Scientist: The target is an anti-sigma factor antagonist from Actinomycetes, or possibly one domain of it: MTAVPTTDLVSIDVTGSAATGVLLTVSGEVDSSTAPRLREVVDAAFADRVPALTVDLDGVTFLDSAGLCVLAGAHRRAAEGGVLLRVVASSRAVIRPLQITGLYDLLAVEHVQPGAGAGAA

The starting nanobody, numbered sequentially along the chain, is: QVQLQESGGGLVQPGGSLTLSCAASGYTDILYVTGWFRQAPGKENEGVAAINLKDGSTTYADSVKGRFTISRDNAKDTVYLRMNSLKPEDTAIYYCASAVLPTRSLDGFNYWGQGTQVTVSS

Colleague: All structures and effects here are computed predictions, and none has been confirmed by experiment.

Scientist: What does V to L at position 100, in the binder's CDR3, do?

Colleague: The modelled interface improves. V100 touches only V41 on a target helix, whereas the longer leucine also reaches E40 and A44, probably covering more nonpolar surface. Elsewhere, the binder's Y32 gains contact with target V14, while its Y27 loses E40. This mutant becomes the reference, the design to beat.

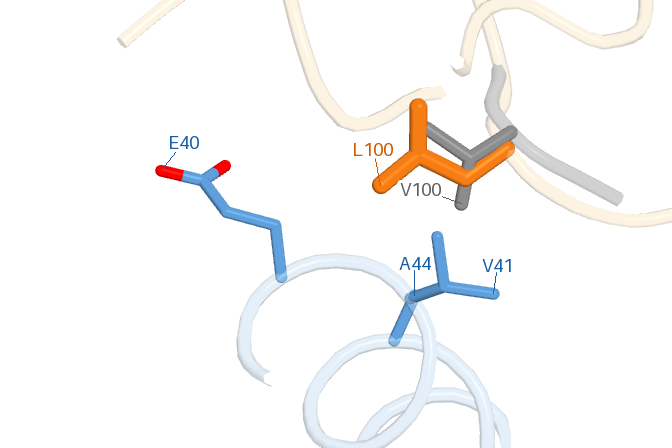
V to L at position 100 beside target E40, V41 and A44, with the old side chain gray, the new one orange and target residues blue. In every panel, a dashed line is a polar contact in that particular model; the text counts only contacts that most of the models share.

Scientist: And N to R at position 110, also in CDR3?

Colleague: That ranks higher, and joins L100 in the reference. Asparagine only grazes target A44, but arginine rests against it, and the binder's Y27 regains E40. A positive charge may also suit this acidic helix, which carries E40 and D43, although no salt bridge from R110 is predicted.

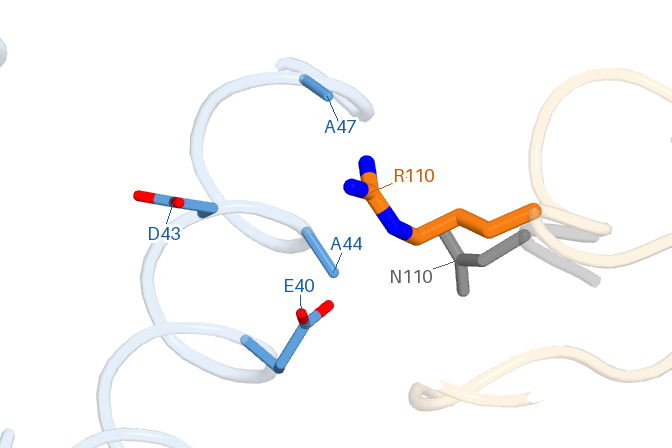
N to R at position 110, with target E40, D43, A44 and A47.

Scientist: How about D to N at position 29, in CDR1?

Colleague: The predicted effect is strongly negative. D29 forms a salt bridge with target R37, while the neutral asparagine touches target T7 instead. The binder's Y27 also loses E40, and its I30 loses R37. With the shape so similar, the charge is probably what holds this loop against the helix. D29 stays.

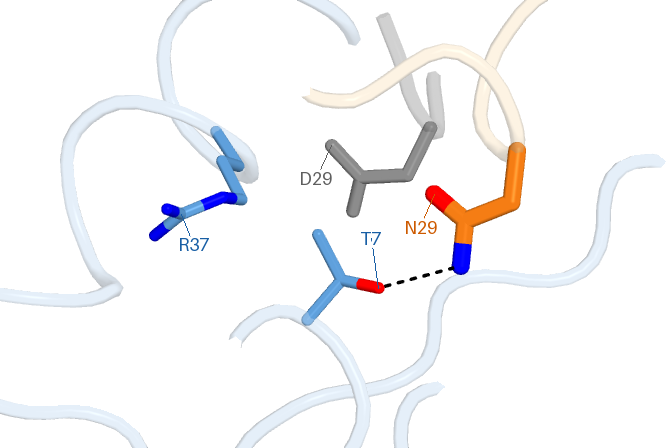
D to N at position 29, with target T7 and R37.

Scientist: What happens with Y to W at position 27, in the same loop?

Colleague: It is predicted to be advantageous. Both rings lie against target P36, R37 and E40, so the partners are unchanged, but the broader indole may cover them more fully. The binder's Y111 also begins to nestle against E40. The reference now carries W27, L100 and R110.

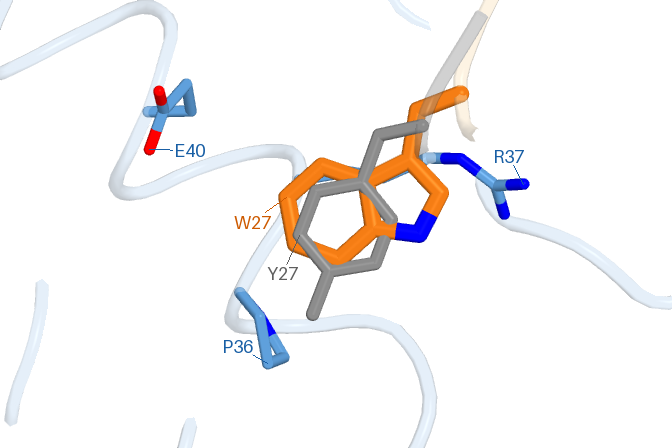
Y to W at position 27, with target P36, R37 and E40.

Scientist: Back in CDR3, what about G to S at position 108?

Colleague: The substitution is predicted to be tolerated, with the ranking about level. Glycine scarcely meets target D48, and serine hydrogen bonds to it. That bond may do little more than replace bonds to water. The reference keeps glycine.

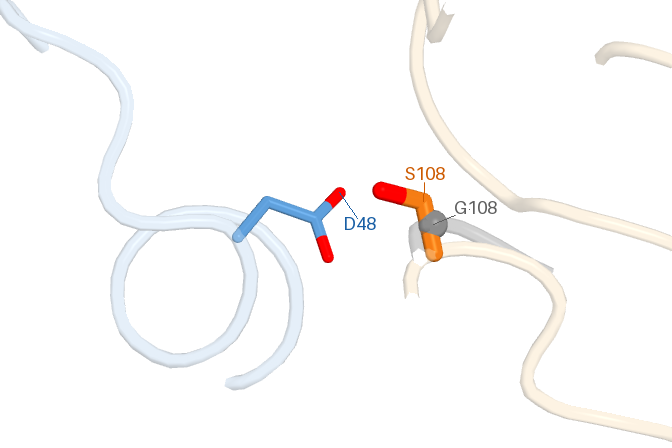
G to S at position 108, with target D48.

Scientist: Suppose we take R to Y at position 110?

Colleague: The modelled interface deteriorates sharply. Tyrosine keeps arginine's contact with target A44 and adds E40 and D43, while the binder's T103 and S105 gain hydrogen bonds to D48. Against that, its I30 loses E40. The added contacts don't explain the drop, though the missing positive charge might. R110 remains.

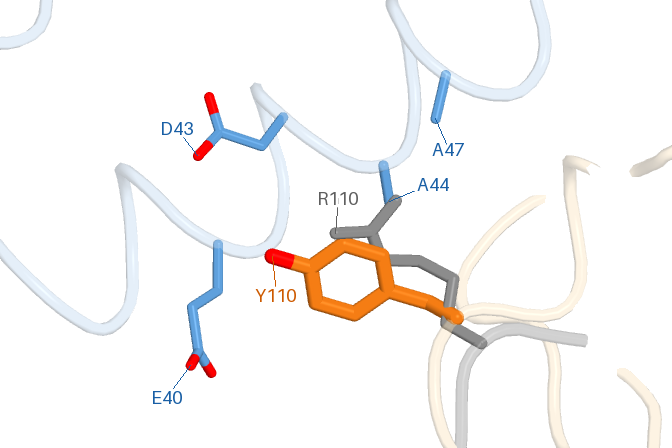
R to Y at position 110, with target E40, D43, A44 and A47.

Scientist: And R to Q at position 110?

Colleague: This mutant ranks far lower than the reference. Glutamine still lies on target A44, but the binder's I30 and Y111 both stop packing against E40. A flexible, polar side chain without a charge seems a poor replacement for arginine.

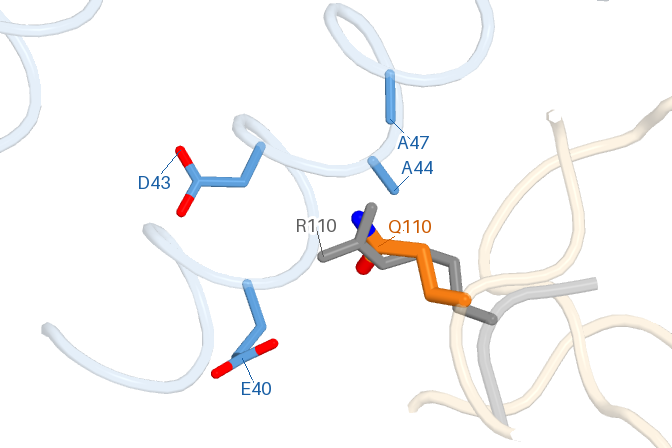
R to Q at position 110, with target E40, D43, A44 and A47.

Scientist: What does R to I at position 110 give?

Colleague: A large negative effect is predicted. Isoleucine only brushes target A44, where arginine sits firmly, although the binder's P102 picks up target V14. The shorter, branched side chain may lack the reach, and it too is uncharged.

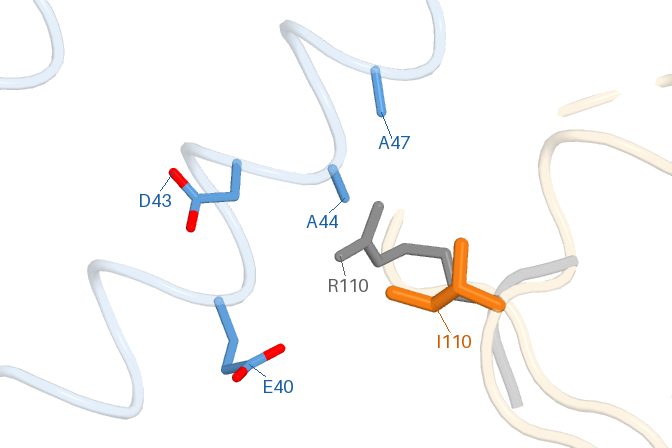
R to I at position 110, with target E40, D43, A44 and A47.

Scientist: Next door in CDR3, how does Y to L at position 111 fare?

Colleague: It ranks lower. Tyrosine both leans on target E40 and hydrogen bonds to it, whereas leucine, with neither ring nor hydroxyl, makes no lasting contact. The binder's R110 shifts from A44 to A47, touching it and hydrogen bonding to its backbone, but that apparently doesn't compensate. We keep Y111.

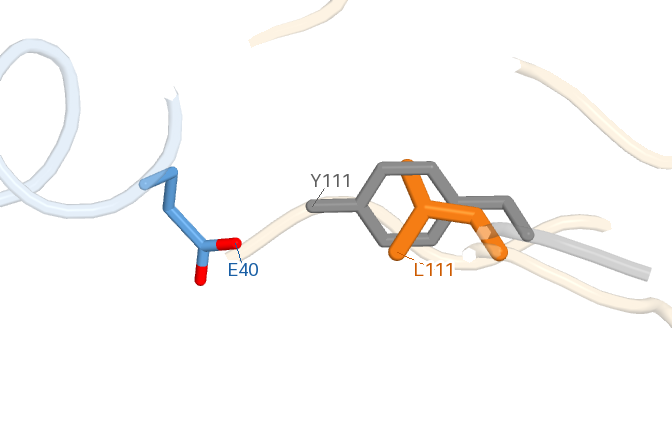
Y to L at position 111, with target E40.

Scientist: What about L to H at position 100?

Colleague: That is predicted to be very damaging. Leucine sits against target E40, V41 and A44, but with histidine the binder can't be placed reliably, so there are no new contacts to read. A rigid, polar ring plausibly fits badly on the valine and alanine.

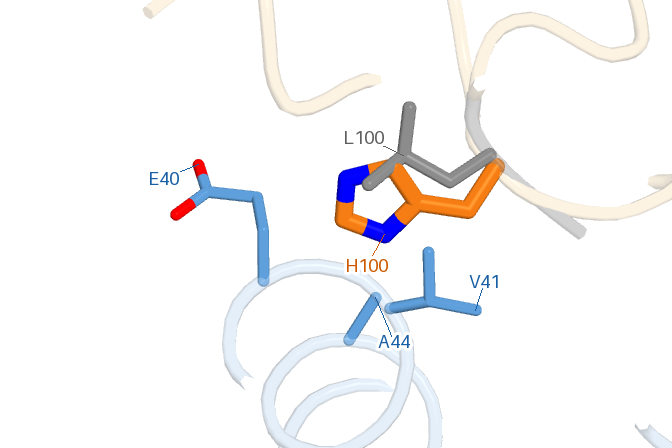
L to H at position 100, overlaid on the reference pose, with target E40, V41 and A44.

Scientist: And L to K at position 100?

Colleague: Here the ranking falls steeply, and the binder's position is again uncertain. Target E40 might look like a partner for lysine, but leucine also covers V41 and A44, where burying a charge is probably costly. L100 stays.

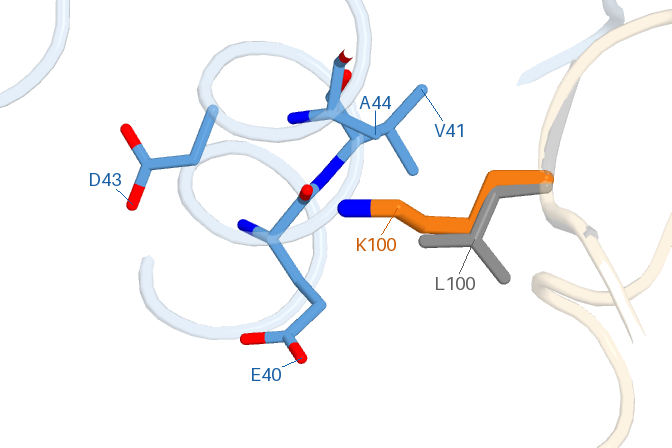
L to K at position 100, overlaid on the reference pose, with target E40, V41, D43 and A44.

Scientist: Returning to CDR1, what comes of W to Q at position 27?

Colleague: The modelled interface deteriorates a great deal. Tryptophan spans target P36, R37 and E40, while glutamine merely skims R37, and the binder's Y111 no longer packs against E40. With tyrosine lying between the two in rank, this site seems to reward a broad aromatic face.

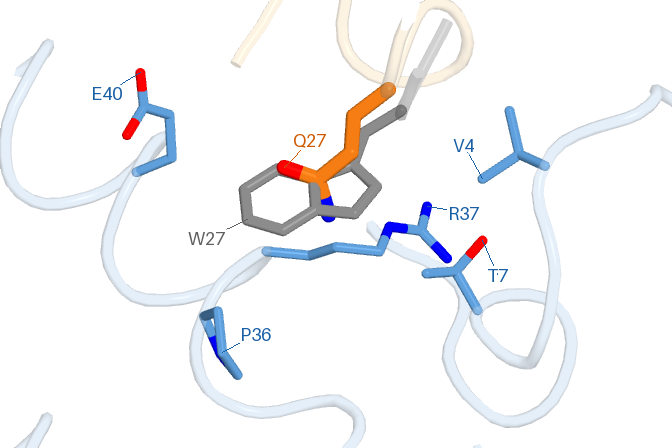
W to Q at position 27, with target V4, T7, P36, R37 and E40.

Scientist: How does P to K at position 102, in CDR3, turn out?

Colleague: Its predicted effect is heavily negative. In the reference, proline rests on S17 in a target loop, but lysine leaves no dependable arrangement of the complex. Proline restricts the backbone, so it may be holding CDR3 in shape.

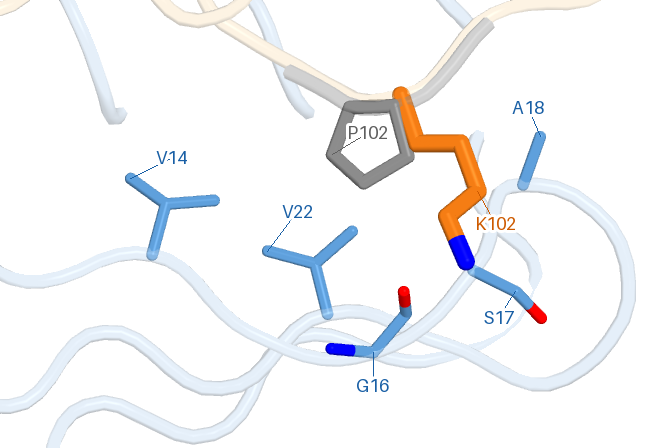
P to K at position 102, overlaid on the reference pose, with target V14, G16, S17, A18 and V22.

Scientist: What of I to V at position 30, in CDR1?

Colleague: It ranks much lower. Isoleucine touches target R37, E40 and V41, and valine, one carbon smaller, keeps R37 and V41 but misses E40. Such a large effect from so small a change suggests a close fit against the helix. I30 is retained.

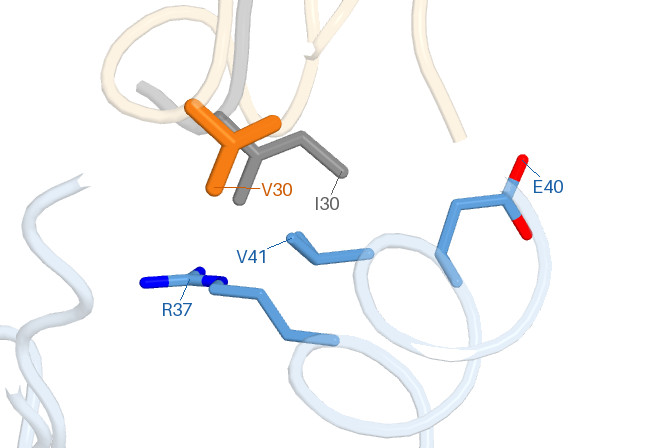
I to V at position 30, with target R37, E40 and V41.

Scientist: And R to M at position 110?

Colleague: The substitution is predicted to be severely damaging. Methionine preserves the contact with target A44, yet the binder's I30 and Y111 lose their packing on E40, as they do with glutamine. Every uncharged residue tried here ranks below arginine, which points to its charged tip mattering beyond length alone.

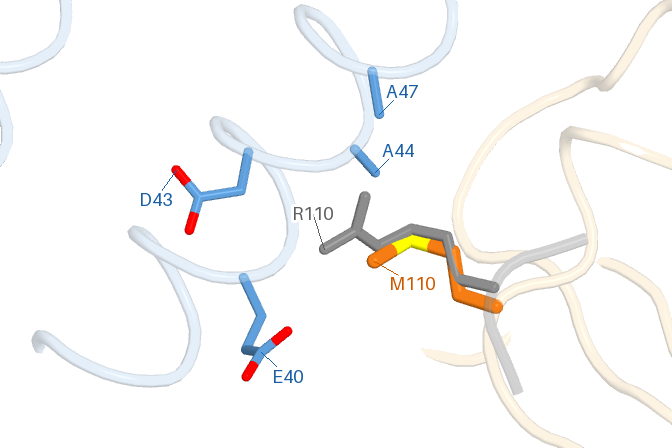
R to M at position 110, with target E40, D43, A44 and A47.

Scientist: What happens with L to F at position 101, in CDR3?

Colleague: The mutant falls far below the reference. Leucine lies between V14 on a target strand and A44 and A45 on the helix. Phenylalanine yields no trustworthy placement of the binder. It is hydrophobic too, so the likely trouble is a ring too bulky for that space.

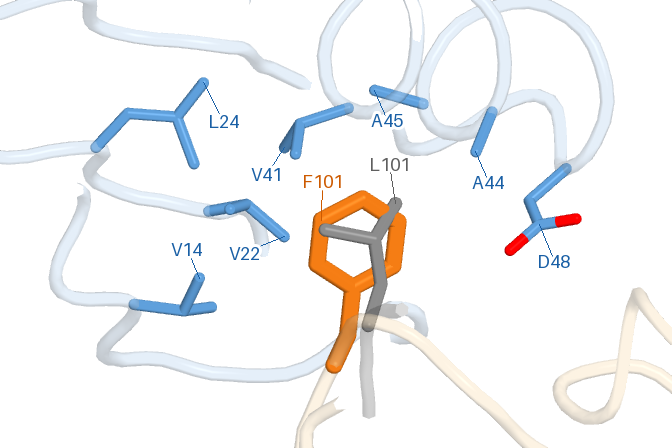
L to F at position 101, overlaid on the reference pose, with target V14, V22, L24, V41, A44, A45 and D48.

Scientist: And P to M at position 102?

Colleague: The predicted effect is markedly negative. Proline touches target S17, while with methionine the docking is too uncertain to assign contacts. Since a charged and a nonpolar replacement both fare badly, proline's compact, rigid ring is probably what matters.

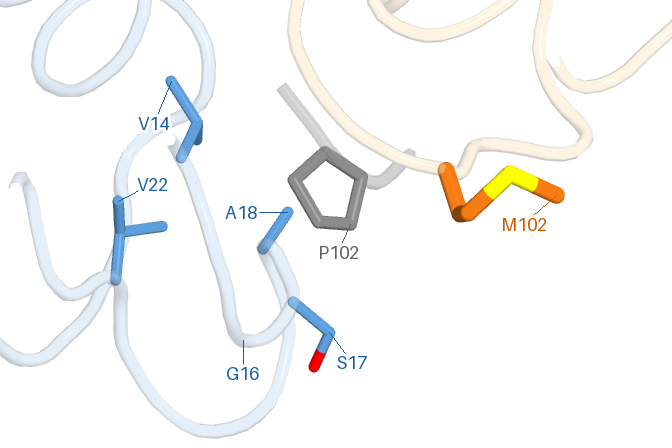
P to M at position 102, overlaid on the reference pose, with target V14, G16, S17, A18 and V22.

Scientist: Which design comes out best overall?

Colleague: The one combining V to L at position 100, N to R at position 110 and Y to W at position 27. It ranks far higher than the start, and its interface is predicted with confidence. Its sequence is: QVQLQESGGGLVQPGGSLTLSCAASGWTDILYVTGWFRQAPGKENEGVAAINLKDGSTTYADSVKGRFTISRDNAKDTVYLRMNSLKPEDTAIYYCASALLPTRSLDGFRYWGQGTQVTVSS

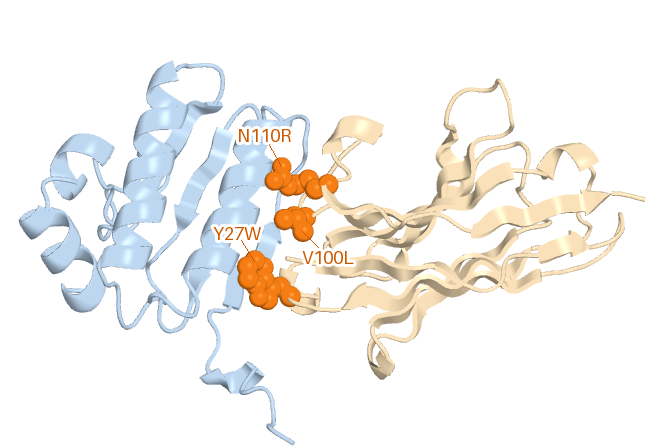
The whole final complex, with the target pale blue, the binder pale orange and side chains that differ from the start as orange spheres.

Scientist: So what does this target want from a binder?

Colleague: The predictions favor close coverage of the target helix from P36 to A45, extending to V14 and S17. In the binder's CDR1, that means a broad aromatic at 27, a negative charge at 29 facing target R37, and the full length of isoleucine at 30, with Y32 touching target V14. In CDR3, they favor leucines at 100 and 101 on the nonpolar patch, proline at 102, arginine at 110 beside the acidic residues, and tyrosine at 111 bonding to target E40.

They disfavor removing either charge, shrinking the side chains at 27, 30 or 111, putting polar groups at 100, enlarging 101 to a ring, or replacing the proline. Extra hydrogen bonds to target D48 come with no predicted gain, so fit and charge appear to be better guides than simply adding contacts.